Mutating a minibinder against an anti-sigma factor antagonist

The target is an anti-sigma factor antagonist from Nitrospirota.

Target sequence: MKTNLEIRQGAAVVNVSGEINLYTSSHLRETIITLIKKKTAIIVVNMKDVADIDSSGVATFVEALNEMSKYGGKLRFVSVSAKVVKIFNFSKLDRFFEIYTDLEQAVAS

Starting binder: SSEEEEERRSRNRPIRAVISPLKKRLEEVKEKKRKAGGEDRKEYEKQIKFLEDLIDRLERMIQ

Computed backbone of the complex, before any changes:
Amino acid sequence: MKTNLEIRQGAAVVNVSGEINLYTSSHLRETIITLIKKKTAIIVVNMKDVADIDSSGVATFVEALNEMSKYGGKLRFVSVSAKVVKIFNFSKLDRFFEIYTDLEQAVAS
Amino acid sequence: SSEEEEERRSRNRPIRAVISPLKKRLEEVKEKKRKAGGEDRKEYEKQIKFLEDLIDRLERMIQ
């Protein structure tokens, strides 16, 4: 799994690839926590190359959402695969996660 | 005090809002498993393990 951070139009874009699970997600979690400590206004998780996610990965994103809500930050997802969307829907997270199809919309909105 | 309890509830509101419907979904899947056989039963078992682990992780966050 690879995690890459870039800044785009003032938003922090976290590019993730591979499978998100207990064994692979520590760098991703640390990246997000660092951004939250800085009170980053918008974090966009680019899921384009994410093949799968388990309960530990989902919990990491819920943790991020909760922490960002404390300072009014926004957590957004882009390019989420159909498989991962089904996992989000099954977990009842579809109404809490802001999911975009286009990176430009996710950083601009 | 009631004000302190309200503030604590507000700080964890997103996590609490997720846990309740997850627990409801877990009971629904357990019922489906009881009625299922073969490959369907195995799929429900995987779903139950996923939900139980997710709920446990989320509950620990609000401790």

Every structure and outcome here is a computed prediction, not a measurement.

Q: Round 1 mutates the starting binder, our first parent, with I15Y+L54F. I15 touches target N66, and L54, on the binder's second helix, touches target V58 and A59. What do two aromatic rings do?

A: The design ranks far lower. Y15 hydrogen-bonds to target N66, and F54 adds target V62, S91 and L93, but binder A17 loses target F96. Extra bulk may disturb the fit, though either mutation could be responsible.

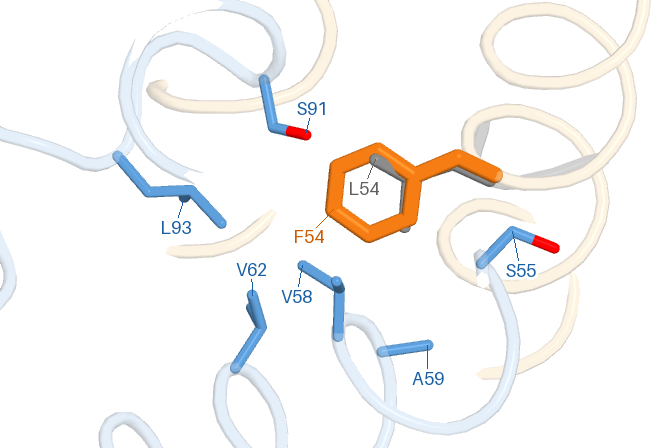
L54F near target V58, A59, V62, S91 and L93, with the old side chain gray, the new one orange and target residues blue. Throughout, dashed lines are the polar contacts of just the one model drawn; only those that persist from model to model count as bonds in the text.

Q: Binder V29 rests against target F90, and R57 against target S56 and A59. How does V29A+R57H fare?

A: It ranks lower. H57 keeps both contacts and adds target S55, while A29 loses its hold on the target. Leaving F90 less covered is a plausible cost.

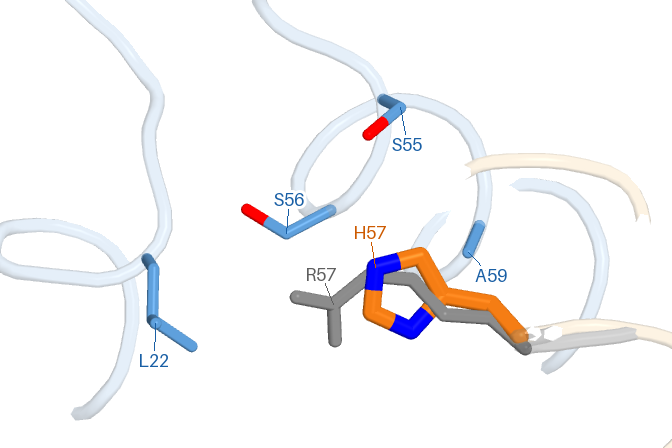
R57H beside target S55, S56 and A59.

Q: Binder R25 and Q47 both touch target F90. R25 also hydrogen-bonds to its backbone, but sits near positively charged target K92. What about R25F+Q47Y?

A: The pair ranks lower. Both rings meet F90, but the hydrogen bond goes, as does binder V29's contact. That bond may be worth more than relief from charge repulsion.

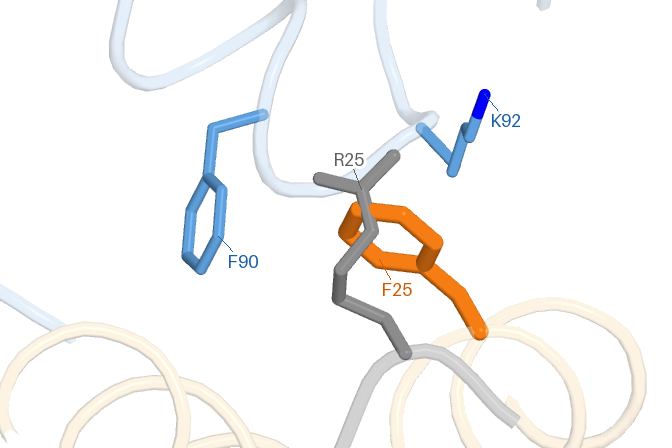
R25F with target F90 and K92.

Q: Next is R57A+L58I. Binder R57 touches target S56 and A59, and L58 touches target A59 and V62. What happens?

A: The ranking barely moves, so the parent stays. A57 only grazes A59, and I58 keeps V62. Neighboring contacts come and go, perhaps offsetting the loss.

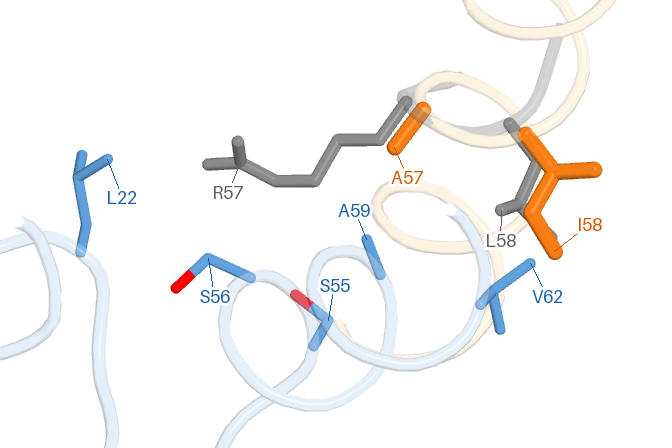
R57A+L58I near target S56, A59 and V62.

Q: Binder F50 sits against target D54, S55, I87 and F90, and M61 against target A59 and E63. Where does F50L+M61D land?

A: Far lower than the parent. L50 only brushes S55, I87 and F90, and D61 puts a negative charge beside E63. Lost packing and repulsion could both contribute.

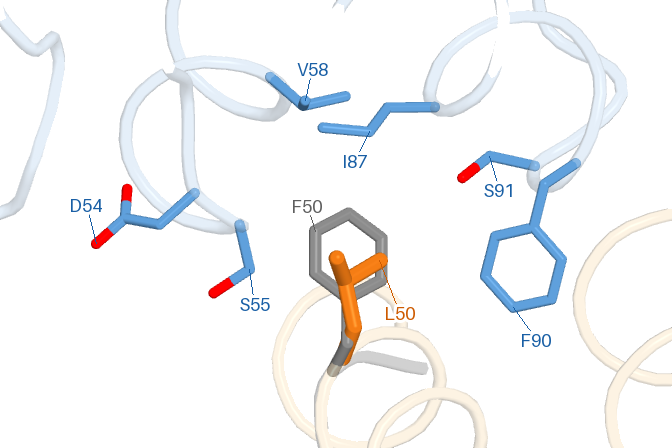
F50L among target D54, S55, I87 and F90.

Q: Binder E45, on the second helix, has no lasting target contact. Does E45Q matter?

A: The rank is essentially unchanged. Q45 makes no lasting contact either, which probably explains the indifference.

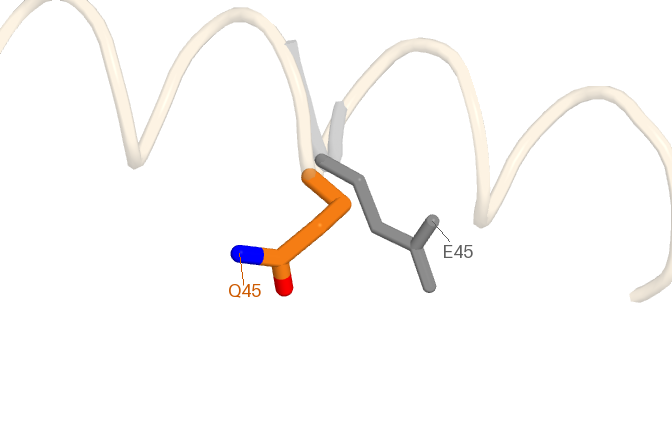
E45Q, with no target residue close enough to draw.

Q: On the binder's first helix, R11 grazes target N66 and K70. What follows from R11G?

A: It ranks about level with the parent. G11 grazes the same pair, suggesting that the long side chain contributes little.

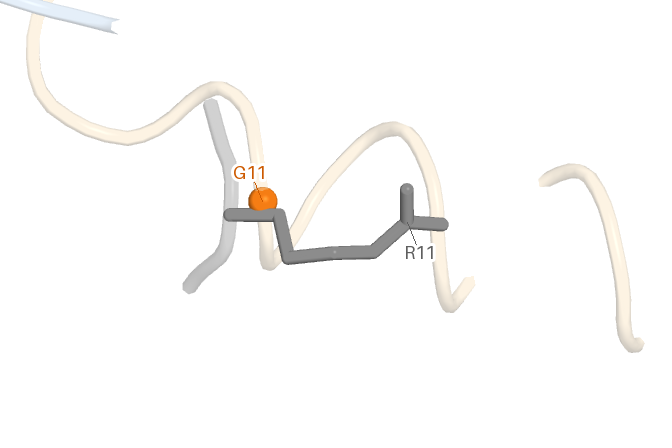
R11G, with no target residue near enough to be shown.

Q: Binder F50 touches target D54, S55, I87 and F90, while binder D53 hydrogen-bonds to S55. How does F50L+D53N compare?

A: This design ranks far lower. L50 again makes only glancing contact, and N53 loses the hydrogen bond. Two large drops sharing F50L suggest that the ring matters, although neither isolates it.

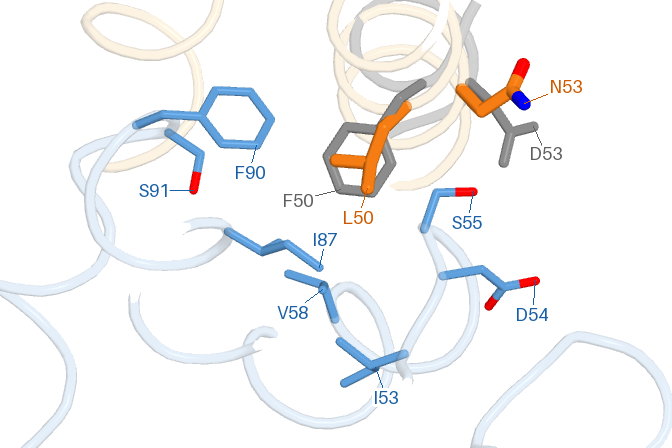
F50L+D53N near target D54, S55, I87 and F90.

Q: Binder M61 lies against target A59 and the acidic E63. What does the positive charge of M61R bring?

A: No clear change in rank. R61 touches E63 but gives up A59, and no salt bridge appears. Charge complementarity on paper evidently need not produce a gain.

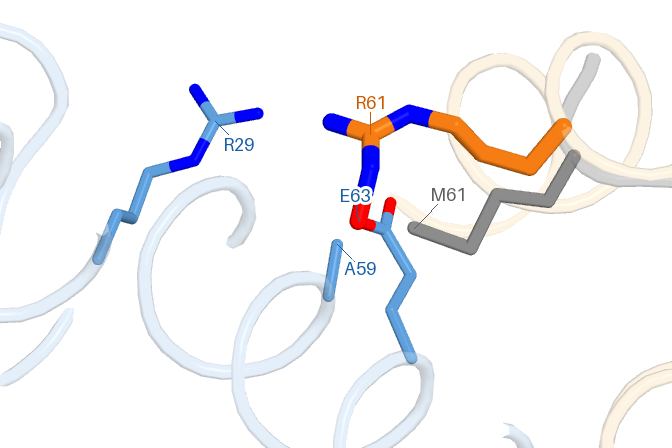
M61R with target R29, A59 and E63.

Q: Now take I15L+D53Y, where binder I15 touches target N66 and binder D53 hydrogen-bonds to target S55. Which way does it go?

A: It ranks lower. L15 keeps N66, and Y53 lies against target S55 and S56 without the hydrogen bond. Binder R57 leaves S56 and sits near the like-charged target R29. These polar changes may be the cost.

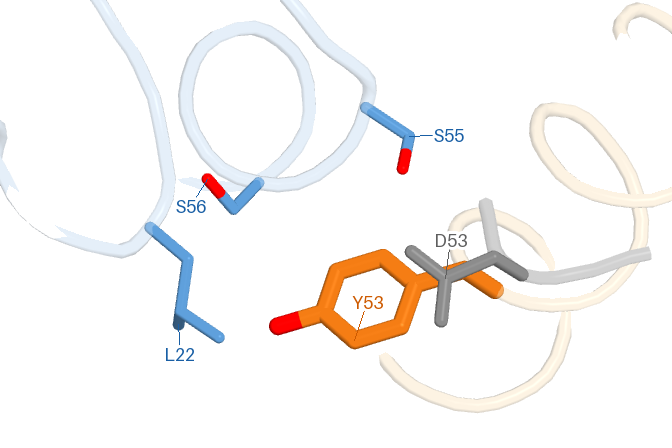
D53Y beside target L22, S55 and S56.

Q: Binder N12 hardly reaches target N66, whereas F50 contacts target D54, S55, I87 and F90. What comes of N12F+F50Y?

A: The design ranks higher and becomes the parent. F12 still hardly reaches N66, though binder R11 gains a backbone hydrogen bond there. Y50 keeps all four contacts and hydrogen-bonds to target S91. A ring with an added hydroxyl seems to suit this partly polar site, but the mutations arrive together.

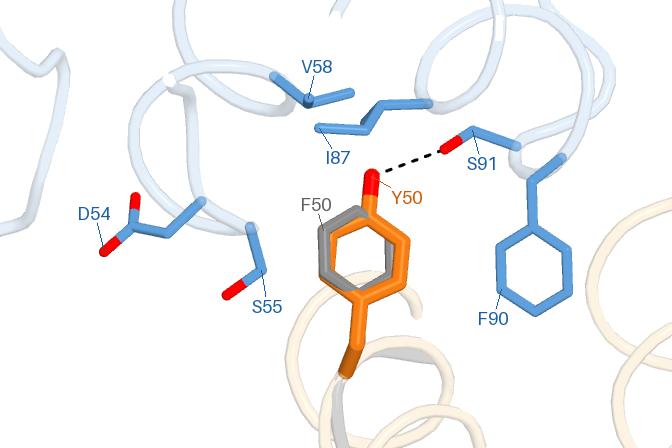
F50Y among target D54, S55, I87, F90 and S91.

Q: Binder F12 only skims target N66. How does F12H do?

A: It ranks about the same, and F12 stays. H12 skims N66 too. This tolerance hints that Y50 supplies the previous gain.

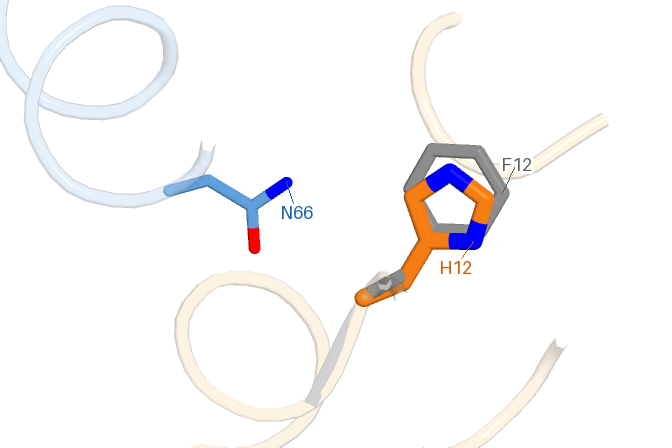
F12H near target N66.

Q: Binder L22, on the first helix, touches target S91. What is the effect of the smaller, polar L22T?

A: The ranking holds steady. T22 hydrogen-bonds to the S91 backbone, perhaps trading packing for a bond of similar worth.

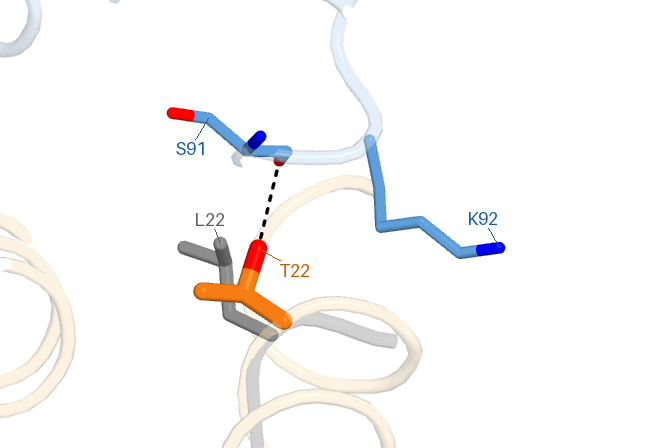
L22T with target S91 and K92.

Q: And if that same leucine, against target S91, is shortened by L22V?

A: Again the design ties with the parent, which keeps L22. V22 only brushes target S91 and K92 and forms no such bond, so the simpler reading is that this position contributes little here.

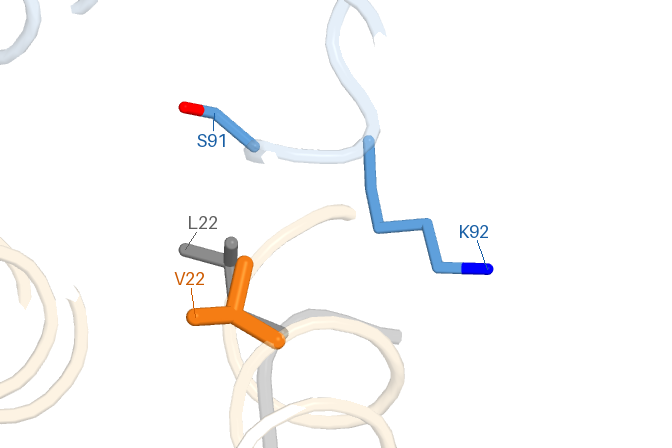
L22V with target S91 and K92.

Q: In the parent, binder R25 touches target F90 and K92, and binder D53 hydrogen-bonds to target S55. What does R25L+D53T do?

A: It ranks far lower, and the binder docks differently. L25 now meets target L22, while T53 grazes target R29. The original polar residues may help set the orientation, though their roles cannot be separated.

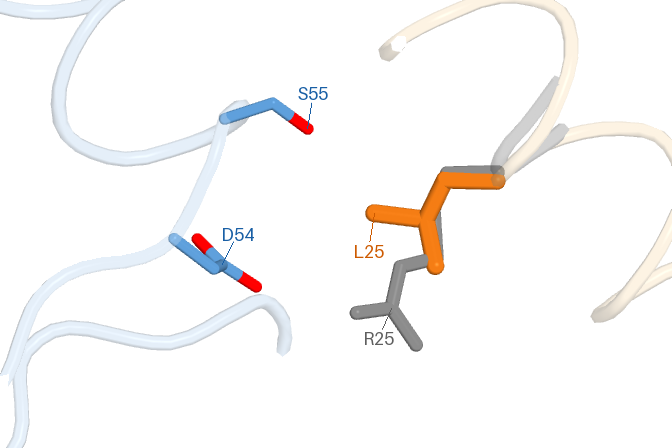
R25L near target D54 and S55, with the old binder laid onto the new pose.

Q: Binder P21, within the first helix, touches target K92. How does P21H fare?

A: It ranks higher and is carried forward. H21 hydrogen-bonds to the backbone of target S91 and K92, and contacts K92, R95 and F96. Nearby contacts rearrange, and binder Y50 gains a bond to the backbone of target I53. Histidine probably helps by offering reach and hydrogen bonds that proline cannot; removing proline may also ease the helix.

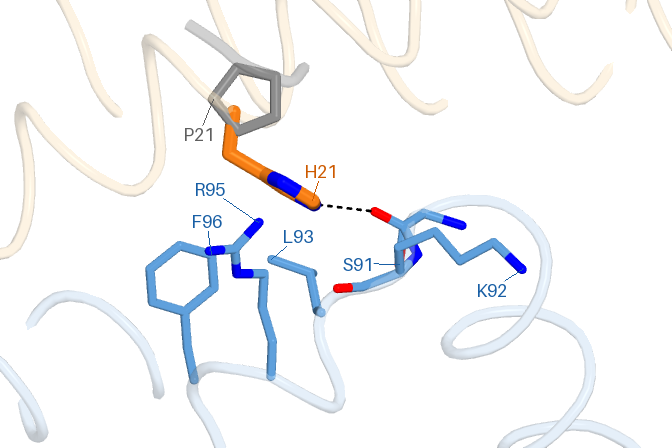
P21H among target S91, K92, L93, R95 and F96.

The best design carries N12F+P21H+F50Y. It ranks far higher than the start, and its interface is predicted with confidence.

Final binder: SSEEEEERRSRFRPIRAVISHLKKRLEEVKEKKRKAGGEDRKEYEKQIKYLEDLIDRLERMIQ

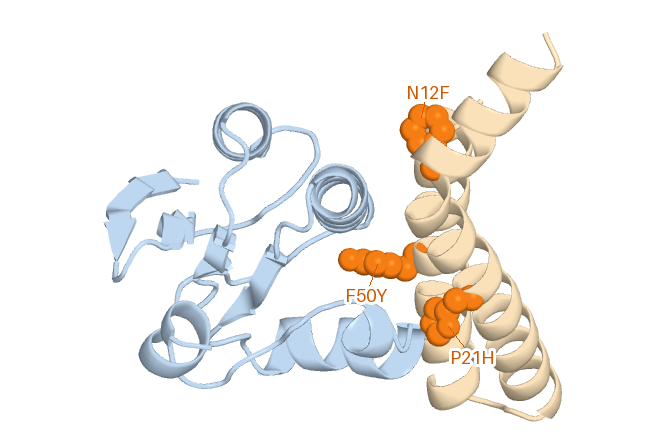
The final complex, with the target pale blue, the binder pale orange and the side chains that differ from the start as orange spheres.

The predictions favor a binder that covers the target's hydrophobic surface while hydrogen-bonding to the loops beside it. Binder position 50 appears to need an aromatic ring against target I87 and F90, preferably tyrosine, which in the final model bonds to the backbone of target I53 and D54. Position 21 favors histidine, bonding to the backbone of target S91 and K92, the only gain traced to a single mutation.

Around these, the models favor keeping binder R25 for its bond to the target F90 backbone, and aliphatic side chains at 18, 51, 54 and 58 over target V58, A59, V62, F90 and F96. Binder I15 meets target N66. Binder D53 also seems worth keeping, since every design replacing it ranks lower, although always with a second mutation, and it has no steady contact in the final model.

Binder positions 11, 12, 22 and 45 tolerate the substitutions tried. The predictions argue against leucine at 50, hydrophobic replacements at 25, aromatic bulk at 15 and 54 together, and an acid facing target E63, with the caution that all of this evidence comes from paired mutations.